A glutamate projecting from a helix, flanked by hydrophobic side chains, marks the middle of the site considered here on the ArpU family phage packaging/lysis transcriptional regulator from Ligilactobacillus. The binder is a nanobody (VHH) of 121 residues. Every structure and binding outcome below is computed rather than measured.

Target sequence: MNDKEKEIIKQVKRFFYKDYPKYKQLSVFADLSSVNFDGVKSSSNINHQEQRMVKAIEAKNIVEMVNTIIDNICDSRYKTILKKCYLQNVPKWQVENELMYSHSTFYKLQNEALLLFAELFNKIIEVTI

Starting nanobody: QVQLVESGGGSVQAGGSLRLSCAASGVKYAINVMGWFRQAPGKQREFVAAITWFRGNAYYADSVKGRFTITRDNAKNTMYLQMDSLKPEDTAVYYCNASIIPRPGLLEYYWGQGTQVTVSS

Structure prediction before any mutation:
């Protein structure tokens, strides 16, 4: 595995660990236009509330894109690892047991799944349809 | 460089219609969300409408619901705003906005120069 692949895996892990949970949380507010946030008020609160709404819309689109990428993975091993480990936060040792893989085999498959996710994500990004 | 180019602004009488376009050029990465904001003289810039790029979900400010329709053409990287039943209070400079995803976890934001919409009584 070359240095570029190691960097890609690191970036994808960081995305799932730090960014995706925040997007998931924010995405809920895209459909809550009637919900009042008591702590967000001022003479400029319209701009503040609009900023939160736009960020929620952006987060919702990213979450839907991630789900679509993973749902379209044909190899069930990669799909299962990504869904359970990174979307559902199931502990890796539990997923290893469910799949009946050694730790070394699971680690290899996890890295392959993360690289595949990055490739599919890049295809969506590179193809602006 | 990503550039957003608005067109379709102009003057119209109350009750009339206009269609705004915003074309995104130089886009190397996927568009996440495109939207319209507007600013009338002496007022803050306010949200009008947004559309998500992958599923085409549309969102509107309450003041324009039922009168404005946002759509997109993925093949042209172009967003449209159909504005019907225009009122004098819709008079503003309309700005195109886009968020772009260069990689997972990063968003970049771009603004157009704006196009004037004037609705007279």

Numbering runs sequentially along each chain and follows no antibody scheme. In the starting model, that glutamate, target Glu58, accepts hydrogen bonds from binder Tyr109 at its side chain and binder Asn32 at its backbone. CDR1 also reaches target Asn61 and Ile125, CDR2 lies along target Ile57 to Met65, and CDR3 meets target Phe15 and Phe121. Framework Phe47 rests against target Glu50, Met53 and Val54. Each mutant is built on and compared with the best design so far, the incumbent.

## Y29R and F54W

The Y29R and F54W mutations compromise predicted affinity for the target and are dropped. In CDR1, Arg29 lies against target Ile125 as tyrosine does. In CDR2, the larger Trp54 extends from target Met65 to Glu64 and Thr68, but binder Asn32 loses its hold on target Ile62 and the Glu58 backbone. That loss may outweigh the added surface, though neither mutation is isolated.

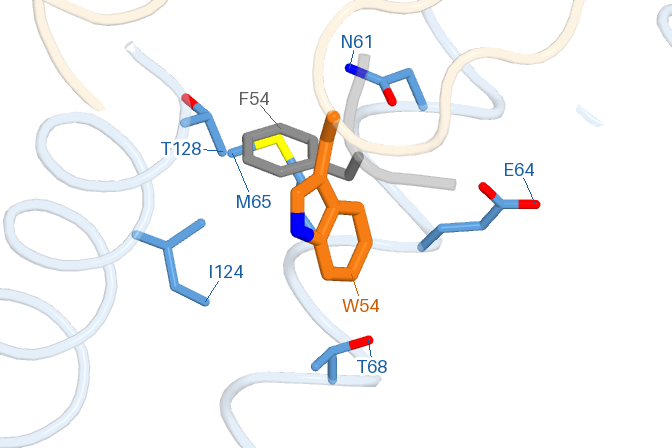
F54W near target Asn61, Glu64, Met65 and Thr68, with the old side chain gray, the new one orange and target residues blue. In every panel, a dashed line is a polar contact in that particular model; the text follows the consensus of the predictions, so the two can differ.

## L106F

The model output for L106F is improved binding, and this mutant becomes the incumbent. Leu106 in CDR3 has no persistent contact with the target, and Phe106 only grazes target Tyr23. So marginal a contact does not explain the gain.

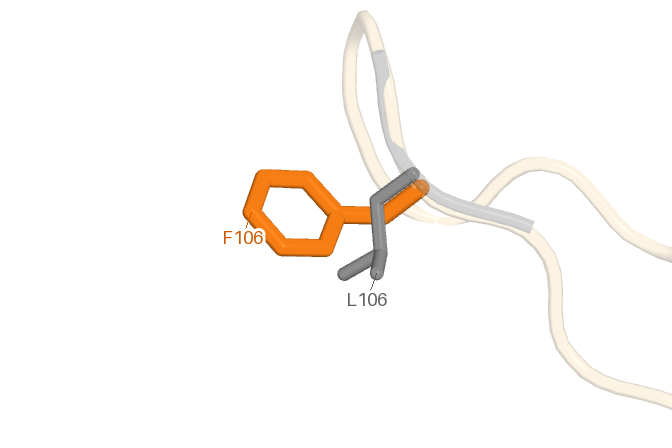
L106F, with no target residue near enough to be drawn.

## Y29F and Y59Q

All told, the Y29F/Y59Q variant is predicted to bind much more weakly and is discarded. Binder position 29 only skims target Ile125 and Val127 with either ring. In CDR2, Gln59 keeps contact with target Ile57 but trades the tyrosine's packing against target Ala30 and hydrogen bond to Lys60 for a bond to the Ala30 backbone. Either tyrosine replacement could be responsible.

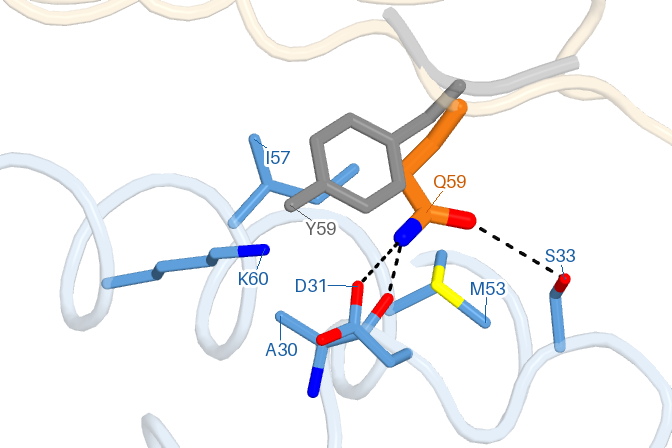
Y59Q beside target Ala30, Met53, Ile57 and Lys60.

## G105R and Y109L

Where G105R and Y109L are made, modelled affinity falls sharply, and the incumbent stands. In its CDR3, Gly105 lightly contacts target Phe15, Asp19 and Tyr23, while Tyr109 hydrogen-bonds to target Glu58. The mutant cannot be placed reliably on the target, so its contacts are unknown. Arginine may crowd the loop, and a leucine side chain cannot donate a hydrogen bond.

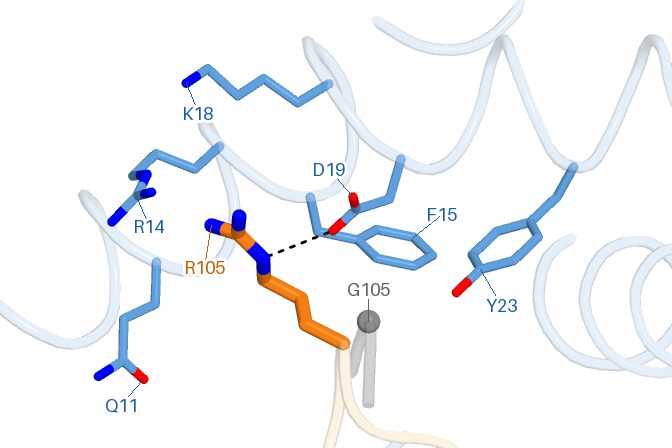
G105R with target Phe15, Lys18, Asp19 and Tyr23.

## S99T

The S99T mutation compromises computed affinity and is not kept. Ser99 in CDR3 sits just within reach of target Glu58. Threonine presses more closely against it, while binder Asn32 loses contact with target Ile62. The branching methyl group may disturb the fit of the neighbouring CDR1.

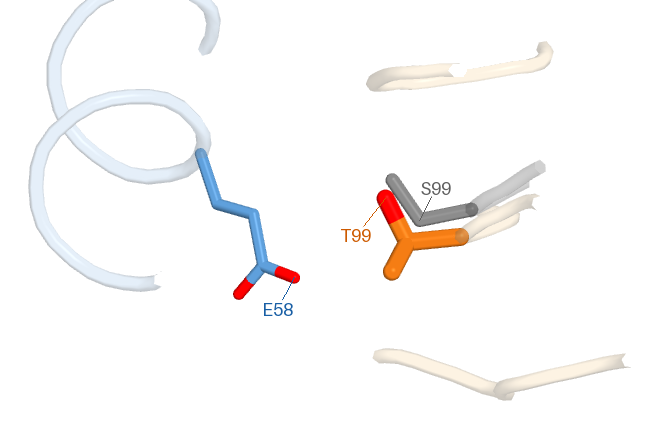
S99T next to target Glu58.

## F54Y and Y109R

For F54Y with Y109R, the model indicates impaired binding, so neither is retained. Binder Tyr54 keeps the backbone hydrogen bond to target Asn61 and contact with Met65 and Thr68, but leaves Glu64. Binder Arg109 replaces a hydrogen bond to target Glu58 with a salt bridge, and binder Ser99 moves against the same glutamate. Binder Asn32 again parts from target Ile62. The new charge pair apparently fails to offset the losses.

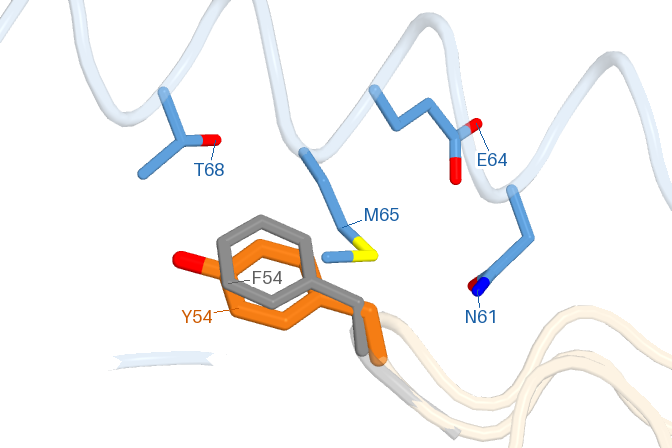
F54Y among target Asn61, Glu64, Met65 and Thr68.

## I101L and Y109F

Overall, the I101L/Y109F variant is expected to bind more weakly, leaving the incumbent in place. In CDR3, Leu101 still meets target Met65 and Phe121 but exchanges Ile125 for Ile62. Binder Phe109 lacks the hydroxyl that bonds to target Glu58 and nearly loses touch with it. Depriving the carboxylate of a partner is a plausible cost, although the leucine may contribute.

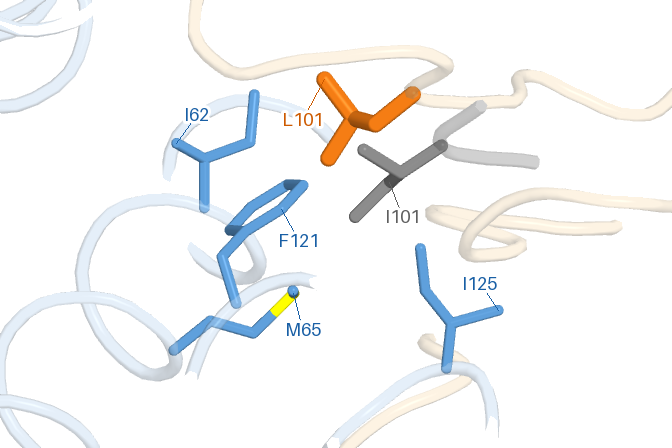
I101L with target Ile62, Met65, Phe121 and Ile125.

## T52S and P104L

Where T52S and P104L are made, predicted affinity climbs, and both carry forward. Ser52 in CDR2 rests against target Asn61 just as threonine does. In CDR3, Leu104 retains the proline's contacts with target Phe15 and Phe121 and adds Val12 and Phe117. Binder Ser99 also settles against target Glu58. Fuller burial of the hydrophobic cluster by leucine is a likely explanation, but neither mutation is tested alone.

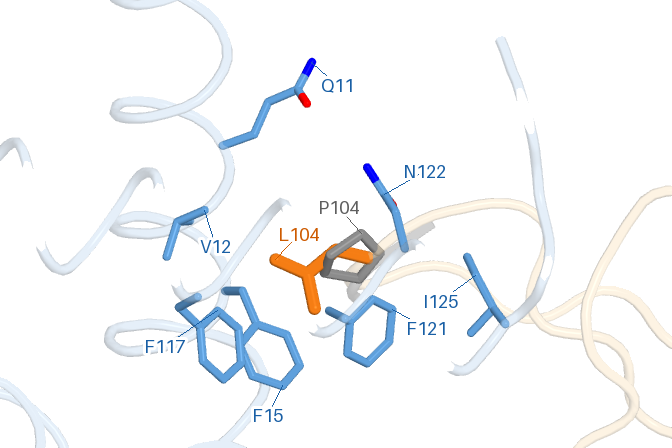
P104L among target Val12, Phe15, Phe117 and Phe121.

## S99N

The S99N mutation leaves modelled affinity about the same and is not adopted. Binder Ser99 now hydrogen-bonds to target Glu58. Asparagine keeps the contact without the bond, and binder Leu107 leaves target Ile62. The bond therefore seems dispensable, and the earlier threonine penalty may reflect branching near the backbone more than size.

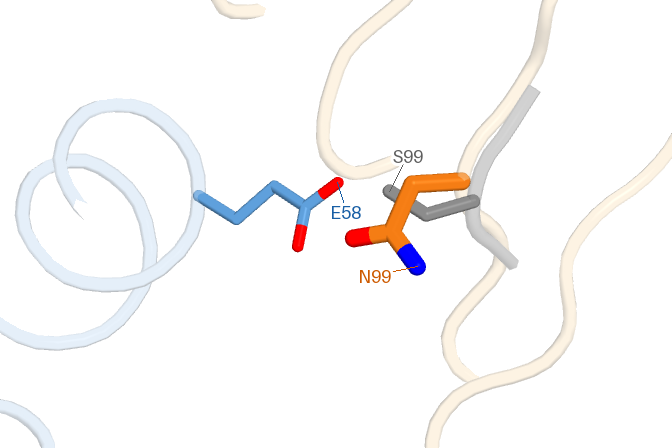
S99N next to target Glu58.

## A30W and F54S

The model output for A30W with F54S is impaired binding, and the pair is dropped. Trp30 in CDR1 preserves the backbone hydrogen bond and contact with target Ile125 and adds Met65 and Ile124. Binder Ser54, however, gives up all the phenylalanine's contacts, with target Asn61, Glu64, Met65 and Thr68. Binder Asn32 and Ser52 also lose packing along this helix, suggesting that the ring helps seat its neighbours.

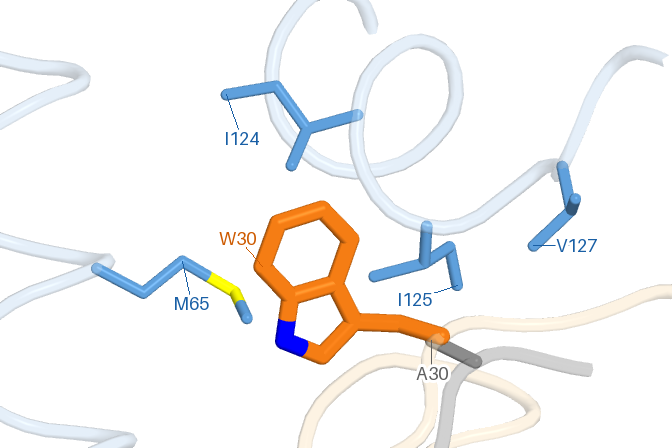
A30W beside target Met65, Ile124, Ile125 and Val127.

## N57D

All told, the N57D variant is predicted to bind about as well as the incumbent, which stays. Asn57 in CDR2 only brushes target Lys60 and Glu64. Aspartate brings a negative charge near target Glu64 without evident cost, perhaps because the position is peripheral or the nearby lysine compensates.

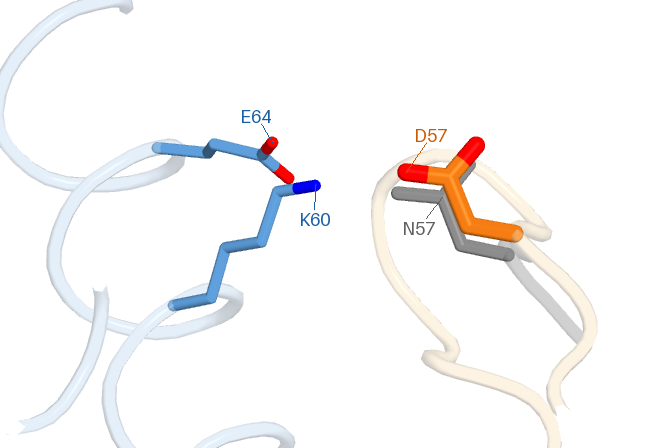
N57D near target Lys60 and Glu64.

## A30G and Y109K

Where A30G and Y109K are made, computed affinity rises, giving a new incumbent. Binder Lys109 forms a salt bridge with target Glu58 in place of the tyrosine's hydrogen bond. Binder Gly30 gives up the backbone bond to target Ile125, leaving only faint contact with it and Ile129. Elsewhere, binder Tyr29, Asn74 and Ile101 gain contact with target Asn122, Thr128 and Ile62, respectively, while binder Ser99 loses its bond to Glu58 and binder Leu107 leaves Ile62. Charge pairing and a resettled CDR1 may both help, since the earlier Arg109 mutant suggests that a salt bridge is no guarantee.

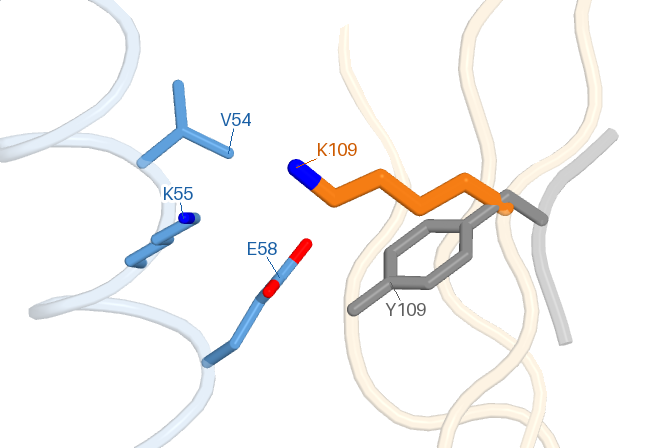
Y109K with target Val54, Lys55 and Glu58.

## V33G and L107A

The V33G and L107A mutations severely compromise predicted affinity and are discarded. In the incumbent, Val33 of CDR1 covers target Ile57 and Glu58, and Leu107 of CDR3 leans on target Tyr23. No dependable complex emerges for the mutant. Trimming both side chains probably removes needed nonpolar surface, and glycine may also loosen CDR1.

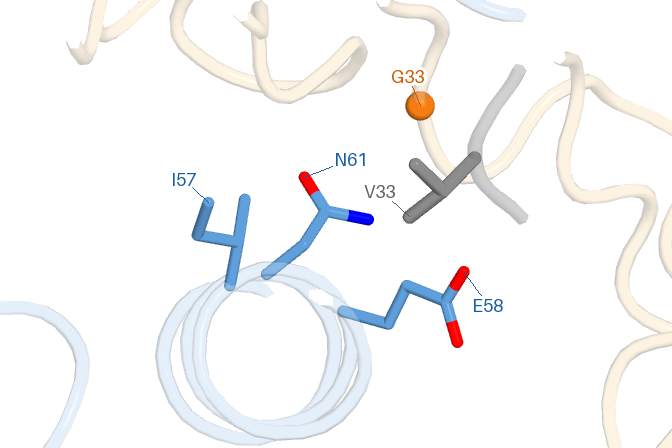
V33G beside target Ile57, Glu58 and Asn61.

## N32I and F54L

For N32I with F54L, the model indicates greatly impaired binding, and the incumbent stands. Binder Ile32 still touches target Asn61 but loses the asparagine's hydrogen bonds to it and the Glu58 backbone, along with the Ile62 contact. Binder Leu54 merely grazes target Thr68, whereas phenylalanine also engages Asn61, Glu64, Met65 and Ile124. Binder Tyr29 detaches from target Phe121 and Asn122. New hydrogen bonds from binder Ser52 and Ser99 apparently cannot make up for these combined losses.

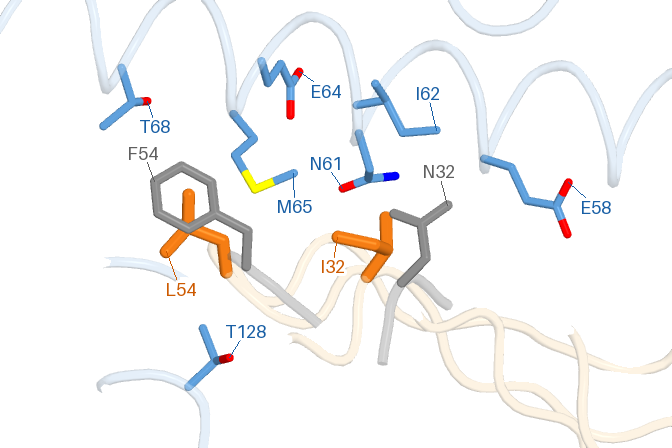
F54L and N32I with target Glu58, Asn61, Ile62, Met65 and Thr68.

## R55E

The R55E variant is expected to bind far more weakly and is rejected. Arg55 in CDR2 hydrogen-bonds to target Thr68, whereas glutamate loses that bond and lies directly against target Glu64. Repulsion between the carboxylates is a likely cause. Binder Tyr29 also loses target Phe121 and Asn122, although binder Ile101 gains Met65 and Phe121.

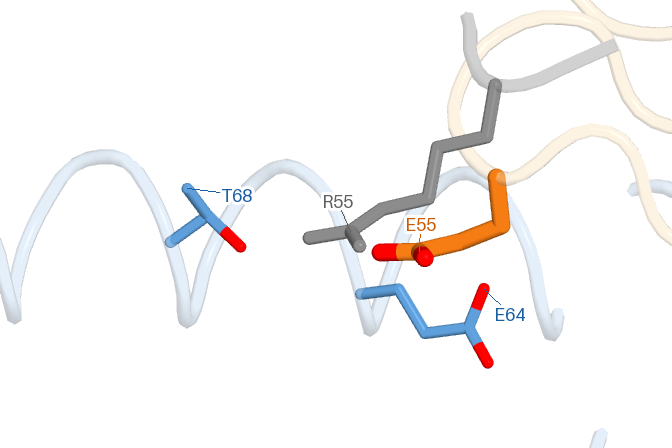
R55E near target Glu64 and Thr68.

## R55K and Y59D

Where R55K and Y59D are made, modelled affinity is roughly preserved, and the incumbent is unchanged. Binder Lys55 only skims target Asn61, Glu64 and Thr68, suggesting that positive charge matters more here than the arginine's hydrogen bond. Binder Asp59 keeps the tyrosine's contact with target Ile57, and the backbone of binder Gly105 gains a bond to target Tyr23. Opposing effects could also be cancelling.

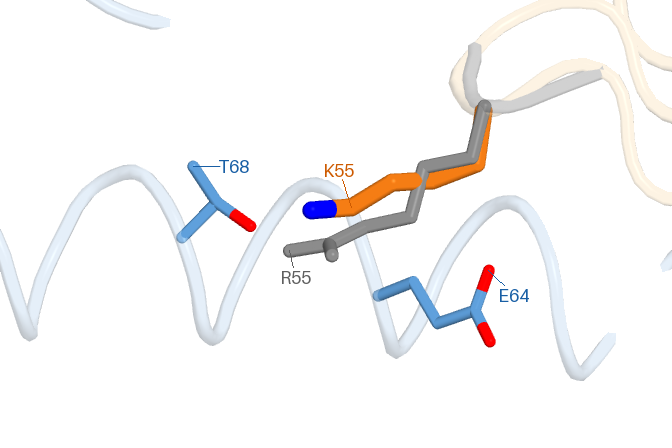
R55K near target Glu64 and Thr68.

## Y59I and K109R

The Y59I and K109R mutations compromise predicted affinity and are not kept. Binder Ile59 adds target Met53 to the existing Ile57 contact, and binder Arg109 maintains the salt bridge to target Glu58. Despite gains at binder Ser52, Arg55 and Ser99, binder Tyr29 again loses target Phe121 and Asn122. Both Arg109 mutants fare worse, hinting that lysine fits better, but each carries a second mutation.

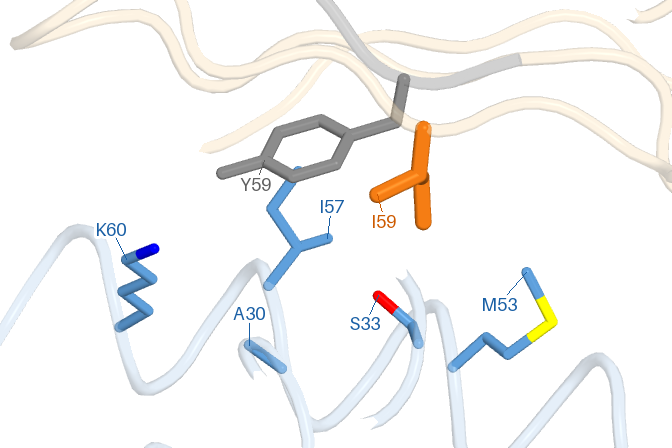
Y59I beside target Ala30, Met53, Ile57 and Lys60.

## The resulting design

The best design carries A30G, T52S, P104L, L106F and Y109K. It is predicted to bind far better than the starting nanobody, through a confidently modelled interface.

Final nanobody: QVQLVESGGGSVQAGGSLRLSCAASGVKYGINVMGWFRQAPGKQREFVAAISWFRGNAYYADSVKGRFTITRDNAKNTMYLQMDSLKPEDTAVYYCNASIIPRLGFLEKYWGQGTQVTVSS

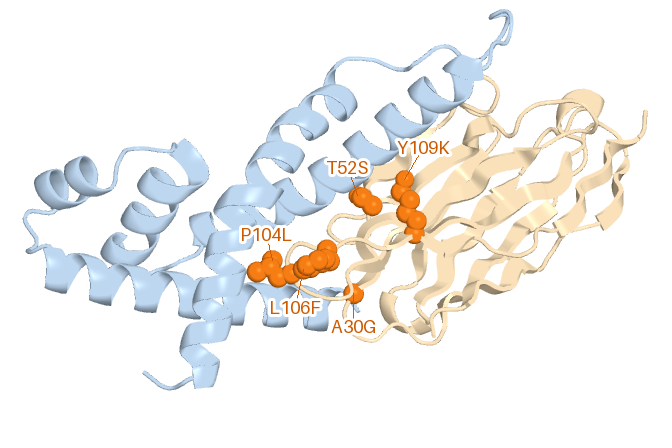
The final complex, with the target pale blue, the binder pale orange and side chains that differ from the start as orange spheres.

Along the target's central helix, the predictions favor a hydrogen-bonding asparagine at binder position 32 for Asn61 and the Glu58 backbone, a nonpolar valine at 33 over Ile57, and phenylalanine at 54 across Met65. They favor positive charge opposite the target's glutamates, with lysine at 109 for Glu58 and arginine or lysine at 55 near Glu64. Leucine at 104 suits the target's Val12, Phe15, Phe117 and Phe121 cluster, while phenylalanine at 106 helps for unclear reasons. Binder Tyr29, Leu107 and the unmutated framework Phe47 extend the interface.

The clearest changes to avoid are glutamate at binder position 55 and threonine at 99, each tested alone. Paired mutations also argue, less directly, against replacing binder Tyr29, Asn32 or Phe54, shrinking Val33 and Leu107, putting arginine at 105, or facing target Glu58 with a nonpolar side chain at 109.